Mutating a nanobody against a glycerophosphoryl diester phosphodiesterase

Our target is a glycerophosphoryl diester phosphodiesterase from Burkholderiales: MVARHAARLWHGAAVPPLLSSFDIAALEGAMQSQPELPRGLLLEELWSGWLETALRLGCVAVICDYALWNPSSVTQAKNAGLRTLSYTVNDELQAQRLIDLGTHGIITDRVDLFSPA

Our starting nanobody, numbered sequentially along the chain, is: EVQLVESGGGLVQPGGSLRLSCAASGVTGPTYLMGWFRQAPGKGREFVATHFEIGSSDRTNYADSVKGRFTISRDNAGNSVYLQMNSLRAEDTAVYYCLFRTRDSSGVLEYRAYWGQGTQVTVSS

In silico complex, binder last:
Amino acid sequence: MVARHAARLWHGAAVPPLLSSFDIAALEGAMQSQPELPRGLLLEELWSGWLETALRLGCVAVICDYALWNPSSVTQAKNAGLRTLSYTVNDELQAQRLIDLGTHGIITDRVDLFSPA
Amino acid sequence: EVQLVESGGGLVQPGGSLRLSCAASGVTGPTYLMGWFRQAPGKGREFVATHFEIGSSDRTNYADSVKGRFTISRDNAGNSVYLQMNSLRAEDTAVYYCLFRTRDSSGVLEYRAYWGQGTQVTVSS
């Protein structure tokens, strides 16, 4: 099962919703059945091989728990061309940290706190 | 701007073969997704074959209805994709569209898909 998730980027134009999941098999199914739709890998932790797995699944974004990003993981994902997104960010200090790290955006319950530039 | 041009369609008898080509121009970064979709009259567009190339690995996927009969391929430059269609059946009759997704000039994987205008394949005795 994959879900549609809206994302907000810190900068740039709006993007279409991502087909996203924590479940690798669900993303493989989405890749086979609707390969034209953009996909994202949801992560609760940065387990060994997370980057390689996202790339193998043809994902365009990685969506982490907001606390997981650090300078190394952000750099690795961006060098691979992936968008770096966070969930669930409703705190301005958490959002500023993610901006300072160079992440691309968030998924949030409070849209009015994180409008695109 | 990216433009995709399909060619190679036509009228063929059941059991025959066709080779479709799709050429891309105006691409500003490497293509990471190439694919073929089709739309029969009165039907929605359906997946036929895709090829992903991201990182050091690639993957090719086929719809069950064409597996073993169709083969997707590409040139080494990555600006053209092909669909070899063998053992064609009446149900393969459709307009065939190619699809590309590319990285932008900064290397970011673009969400936008580029579609061709389509080429007609008709399988009829």
């Amino acid at each position: 099962m994959v879900a549609r998730h809206a994302a907000r980027l810190w900068h740039g134009a709006a993007v279409p919703p991502l087909l996203s999941s924590f479940d690798i098999a669900a993303l493989e199914g989405a890749m086979q059945s609707q390969p034209e739709l953009p996909r994202g890998l949801l992560l609760e932790e940065l387990w060994s091989g997370w980057l390689e797995t996202a790339l193998r699944l043809g994902c365009v974004a990685v969506i982490c728990d907001y606390a997981l990003w650090n300078p190394s993981s952000v750099t690795q994902a961006k060098n691979a061309g992936l968008r770096t997104l966070s969930y669930t960010v409703n705190d301005e200090l958490q959002a500023q940290r993610l901006i300072d790290l160079g992440t691309h955006g968030i998924i949030t319950d409070r849209v009015d706190l994180f409008s695109p530039a | 701007e990216v433009q995709l041009v399909e060619s190679g369609g036509g009228l063929v008898q059941p059991g025959g073969s066709l080779r479709l080509s799709c050429a891309a121009s105006g691409v500003t970064g490497p293509t990471y997704l190439m694919g073929w979709f089709r739309q029969a009259p009165g039907k929605g567009r359906e997946f036929v074959a895709t090829h992903f190339e991201i990182g050091s690995s690639d993957r090719t996927n086929y719809a069950d209805s064409v597996k073993g009969r169709f083969t997707i391929s590409r040139d080494n430059a990555g600006n053209s994709v092909y669909l070899q269609m063998n053992s064609l059946r009446a149900e393969d009759t459709a307009v065939y569209y190619c699809l590309f997704r590319t990285r932008d000039s900064s290397g970011v994987l673009e969400y936008r898909a580029y579609w061709g205008q389509g080429t007609q394949v008709t399988v009829s005795s």

All the structures and binding changes here are a computational model's predictions, and none has been measured.

We begin with L109S+Y111L, in the nanobody's CDR3 loop. This candidate is predicted to bind far worse than its parent, the starting design. In the parent, L109 rests against the target's V60, G81 and L82 and shares a backbone hydrogen bond with G81, while Y111 lies on a largely nonpolar target patch made of V15, P16, L18, P38, V60 and R83. With serine and leucine there, the model cannot place the nanobody reliably. Both mutations shrink the side chain and probably give up hydrophobic packing, though we cannot divide the blame between them.

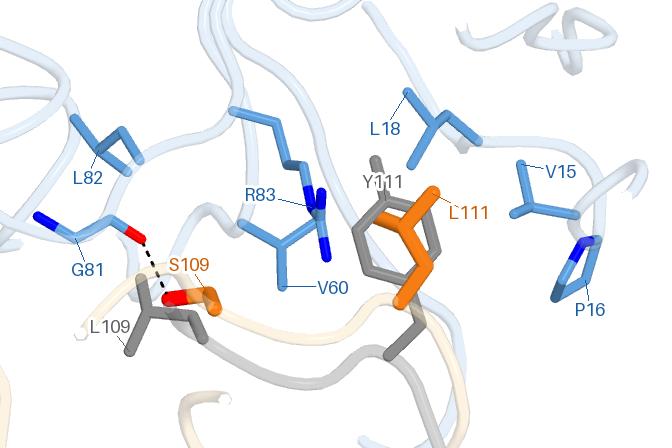
L109S+Y111L is shown with the old side chains in gray, the new ones in orange and target residues, including V15, P16, V60 and G81, in blue. Here and below, any dashes link polar atoms that lie close in one sampled model; the text counts only contacts that most of the models share.

Staying in CDR3, we try G107Q+E110W, and predicted binding is far worse. In the parent, G107 only grazes the target's G81, and E110 only grazes its V60. The candidate has no dependable bound structure, a loss that such faint contacts do not explain.

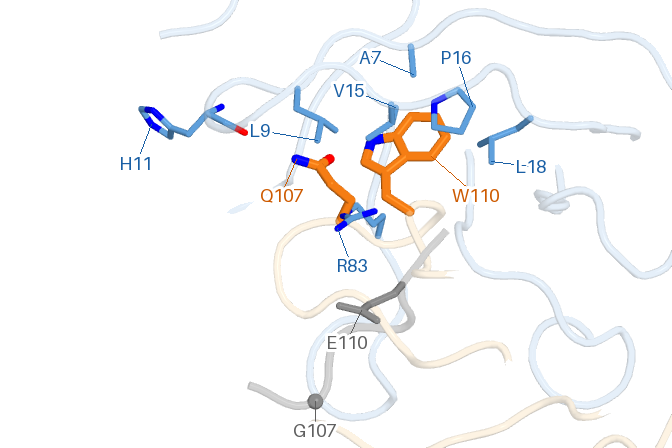
G107Q+E110W is laid onto the parent's pose, near target residues including L9, H11, V15 and R83.

Now take R101Q, also in CDR3. It is predicted to bind much worse. The arginine donates a hydrogen bond to the backbone of the target's E36 and leans on its P38, whereas with glutamine no convincing binding arrangement emerges. Glutamine can donate hydrogen bonds too, so what is missing may be arginine's reach or its charge.

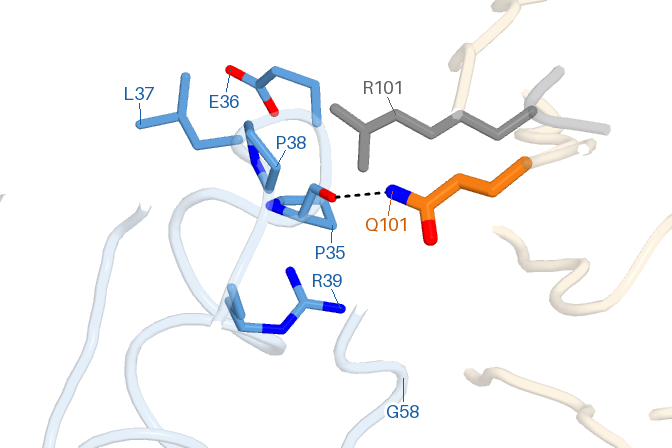
R101Q is shown with the target's P35 through R39 and G58.

Next comes Y111W, which is predicted to bind better. Tryptophan keeps the tyrosine's partners on the target and extends to A7, A61 and L85. Its larger ring system plausibly covers this nonpolar patch more fully, enough to outweigh the contacts that framework residues F37 and F47 lose with the target's P35 and Q32. We carry Y111W forward, and this candidate becomes the parent.

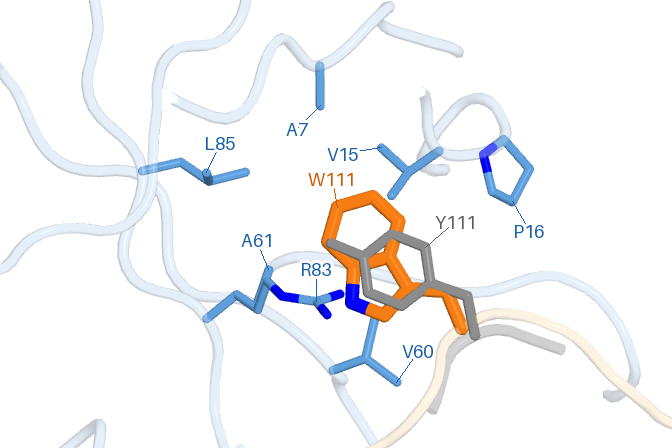
Y111W is shown among the target's A7, V15, P16, V60, A61, R83 and L85.

From here we make R101W+W111Y, and the candidate is predicted to bind far worse. In this parent, R101 hydrogen-bonds to the backbone of the target's P35, though it sits close to the target's R39, another positive charge. After the mutations we have no trustworthy placement to inspect. Notice that W111Y simply restores the starting residue, which did support a bound structure. That points to R101W as the main problem, perhaps because a rigid, bulky ring cannot reach the backbone as arginine does.

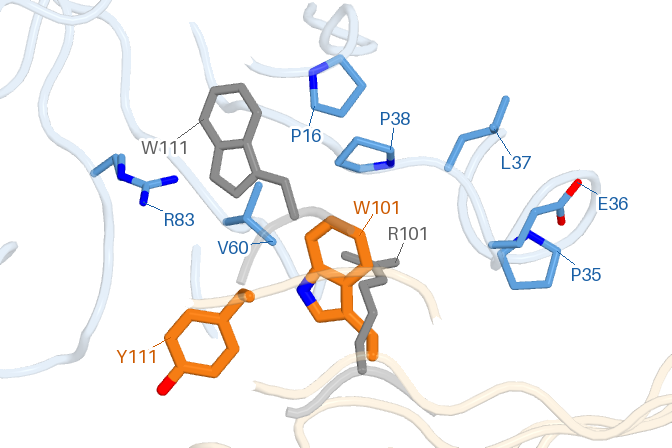
R101W+W111Y is overlaid on the parent's pose, with the target's P16, P35 through P38, V60 and R83.

What about G107L in CDR3? The prediction is worse binding. Where glycine hardly met the target's G81, leucine reaches its L9 and H104. But the nanobody shifts, and over in CDR2, I54 leaves the target's L55 and G58 for V60 and G81. The local gain seems to come at the expense of the overall fit.

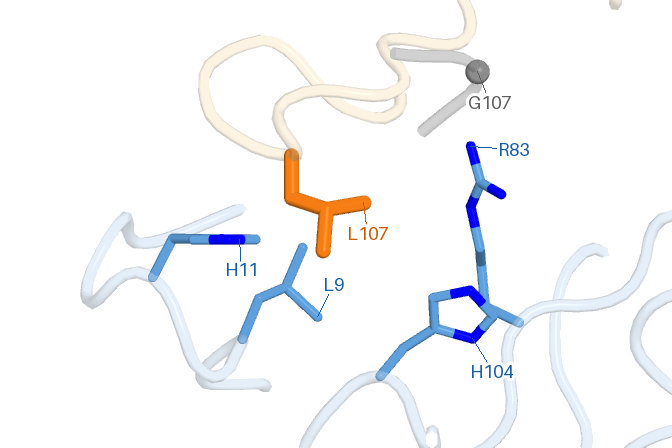
G107L is shown with the old binder laid onto the new pose, beside the target's L9, H11, R83 and H104.

Moving to CDR2, we have I54R+R59L, which is predicted to bind worse. In the parent, I54 sits against the target's L55 and G58, while R59 forms a salt bridge with its E28 and a hydrogen bond to the backbone of its R56. Afterward, R54 touches the target's R56 and L59 touches its M31. Trading a hydrophobic contact for an arginine beside another arginine looks unfavorable, but either mutation could be responsible.

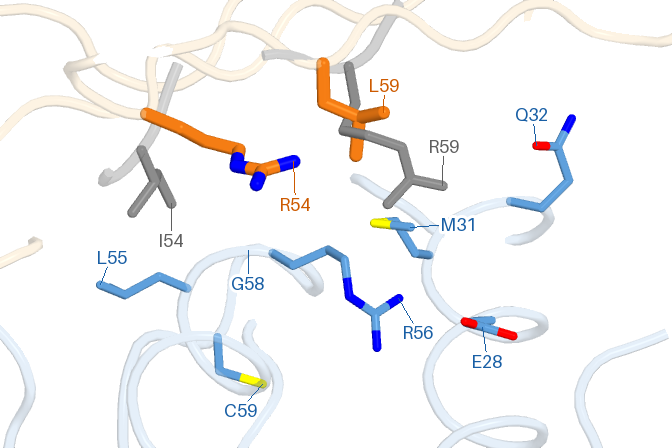
I54R+R59L is shown with target residues including E28, M31, L55, R56 and G58.

Back in CDR3, V108N leaves predicted binding about the same, and we keep the parent. Valine and asparagine both lie against the target's R83. They are similar in size, and this contact apparently accepts a polar side chain as readily as a nonpolar one.

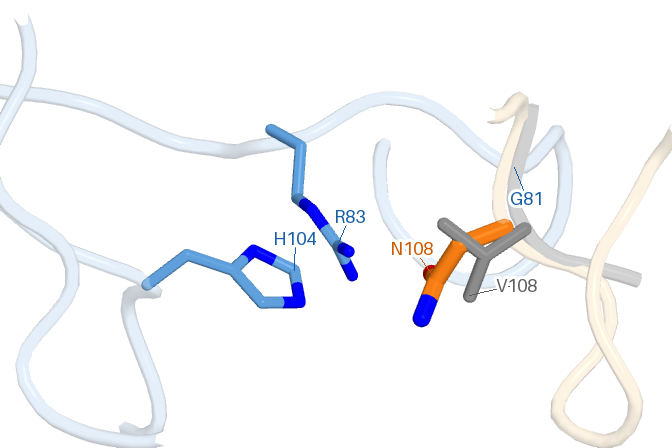
V108N is shown beside the target's G81, R83 and H104.

Then there is R59K in CDR2, predicted to bind about as well as the parent. Lysine touches the target's M31, giving up the salt bridge to E28 and the hydrogen bond to R56, but also escaping R56's positive charge. The nanobody's F52 meanwhile picks up the target's L57. These changes may cancel, and they suggest that this salt bridge is dispensable. The mutation is not kept.

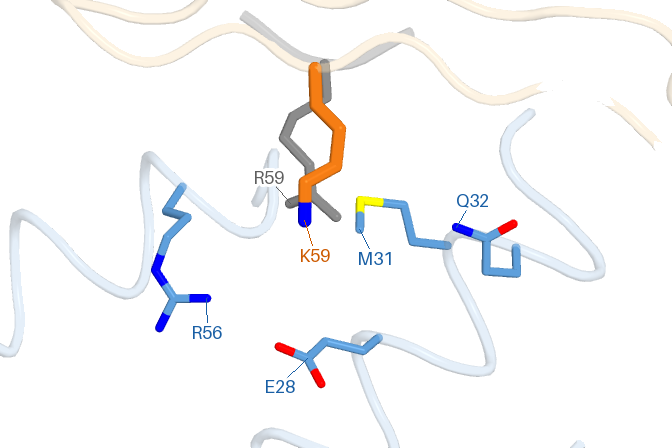
R59K is shown with the target's E28, M31, Q32 and R56.

With L109E in CDR3, the nanobody is predicted to bind worse. Leucine lies against the target's V60 and G81 and pairs its backbone with G81. Glutamate abandons these for the target's A14, the nanobody moves, and its R103 loses a hydrogen bond to the target's A80. A likely reason is the cost of burying a carboxylate on a nonpolar surface.

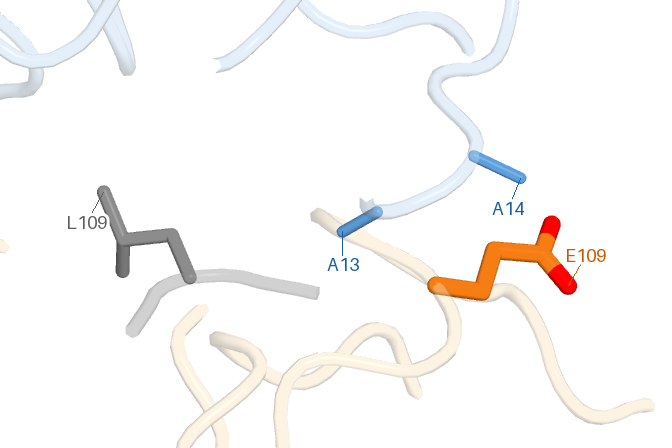
L109E is shown with the old binder placed on the new pose, near the target's A13 and A14.

Our next candidate, R101H, is predicted to bind far worse. The parent's arginine bonds to the target's backbone at P35, and with histidine the model finds no credible complex. Glutamine, tryptophan and histidine have now all fared badly here, which suggests a need for arginine's long, flexible, charged side chain.

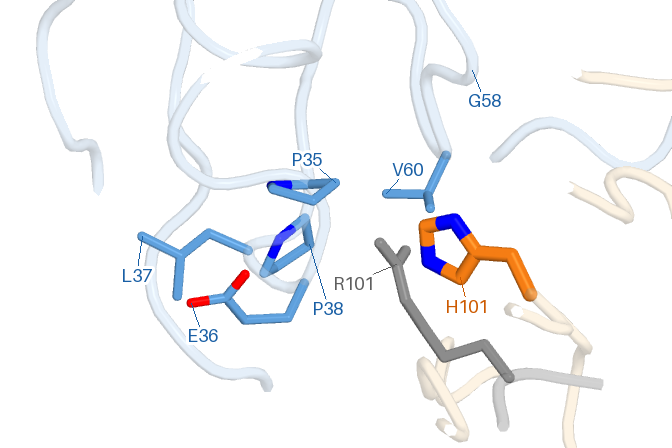
R101H is shown with the target's P35 through P38, G58 and V60.

A little further along the loop, R103G makes predicted binding much worse. Arginine hydrogen-bonds to the backbone of the target's A80, while glycine makes no lasting contact. Some contacts appear elsewhere, but the nanobody's F37, F47 and T50 lose their packing against the target's P35 and E36. We may be removing an anchor and, since glycine is so flexible, loosening the loop as well.

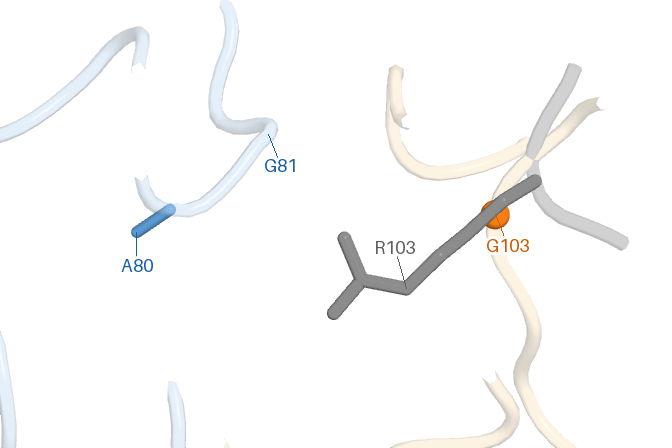
R103G is shown next to the target's A80 and G81.

Now consider E110I, in the same loop. It is predicted to bind far worse. Glutamate only brushes the target's V60, yet with isoleucine the nanobody has no reliable position, so the contacts do not explain the result. Both candidates with a hydrophobic residue here have done poorly, and one possibility is that E110 helps CDR3 hold its shape.

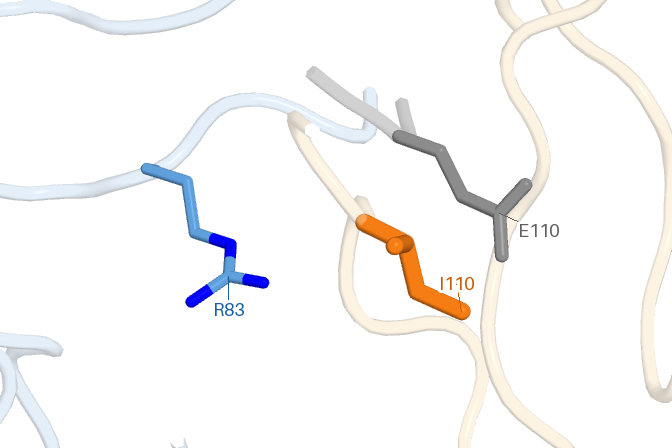
E110I is shown with the target's R83.

We turn to R112Y, also in CDR3, and this candidate is predicted to bind better. Arginine had no consistent partner on the target, whereas tyrosine settles against L37 and P38. Leucine and proline offer good surfaces for an aromatic ring, which may explain the gain. The whole nanobody also shifts: its Y32 reaches the target's L55, its F37 moves from E36 to P35, and its F47 and T50 let go of P35. So the benefit need not be entirely local. R112Y joins Y111W in the parent.

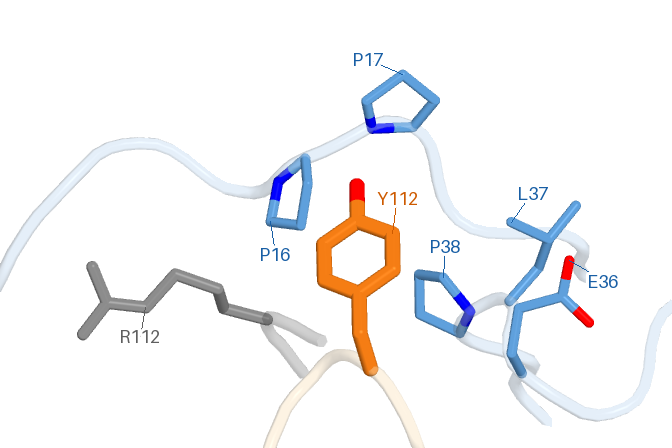
R112Y is shown with the target's P16, P17, E36, L37 and P38.

Next we pair mutations in CDR1 and CDR2, L33F+E53I, and the prediction is better binding. Phenylalanine keeps leucine's contact with the target's M31 and adds G58. Position 53 only skims the target's L55, before and after. Elsewhere, the nanobody's T50 gains M31 and its Y32 loses L55. The larger ring may fill space better, and removing a charge near a nonpolar surface may help, but neither mutation is tested alone. Both go into the parent.

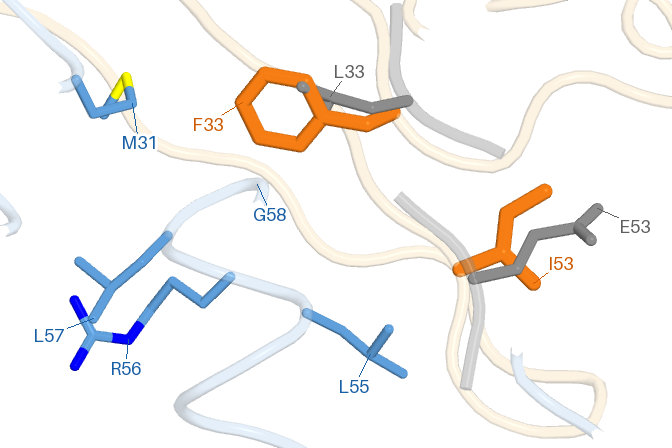
L33F+E53I is shown with the target's M31 and L55 through G58.

Returning to CDR3, we try L109F, and predicted binding is essentially unchanged. Phenylalanine keeps leucine's packing against the target's V60, G81 and L82, along with the hydrogen bonds from its own backbone to G81 and R83. It adds the target's L55, while the nanobody's I54 loses L51. The site seems to tolerate a larger hydrophobic residue without rewarding it, so leucine stays.

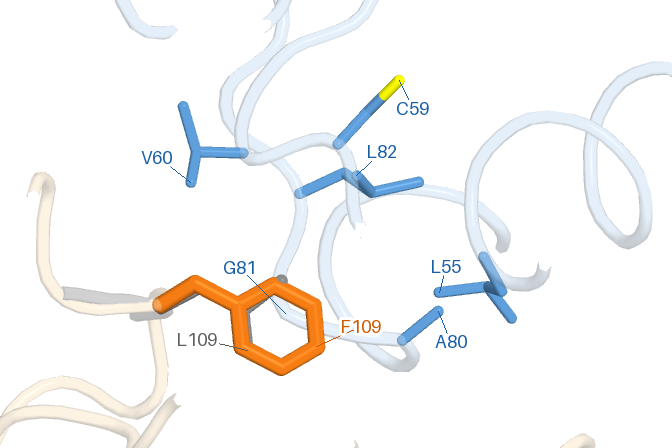
L109F is shown among target residues including L55, V60, G81 and L82.

The best design overall therefore carries L33F+E53I+Y111W+R112Y. It is predicted to bind far better than the starting nanobody, and the model is confident in its interface.

Here is its sequence: EVQLVESGGGLVQPGGSLRLSCAASGVTGPTYFMGWFRQAPGKGREFVATHFIIGSSDRTNYADSVKGRFTISRDNAGNSVYLQMNSLRAEDTAVYYCLFRTRDSSGVLEWYAYWGQGTQVTVSS

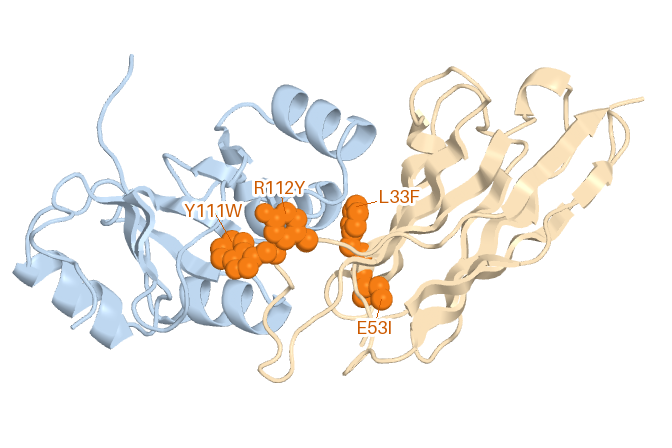
The whole final complex is shown with the target in pale blue, the nanobody in pale orange and the side chains of L33F+E53I+Y111W+R112Y as orange spheres.

So what does this target want from a binder? The predictions favor a CDR3 that lays large hydrophobic side chains across its nonpolar surface. That means tryptophan at 111 against the target's V15, P16, P38 and V60, tyrosine at 112 against its P16, L37 and P38, and leucine or phenylalanine at 109, where the backbone pairs with the target's G81. They also favor arginines that hydrogen-bond to the target's backbone. In the final design, R101 reaches P35, L37 and G58, and R103 reaches N79 and A80.

Around that core, the predictions favor the nanobody's F33 and I53 taken together. Its F52 and I54 lie along the target helix carrying E52 and L55, and its framework residues R45 and W115 engage the target's E36, although none of these is tested on its own. There is some freedom at nanobody position 108, which accepts asparagine, and at 59, which accepts lysine.

What the predictions discourage in the nanobody is replacing R101 or R103, putting a negative charge at 109, shrinking 109 and 111 together, or combining arginine at 54 with leucine at 59. They also discourage adding bulk at G107 or making E110 hydrophobic, even though those residues hardly meet the target.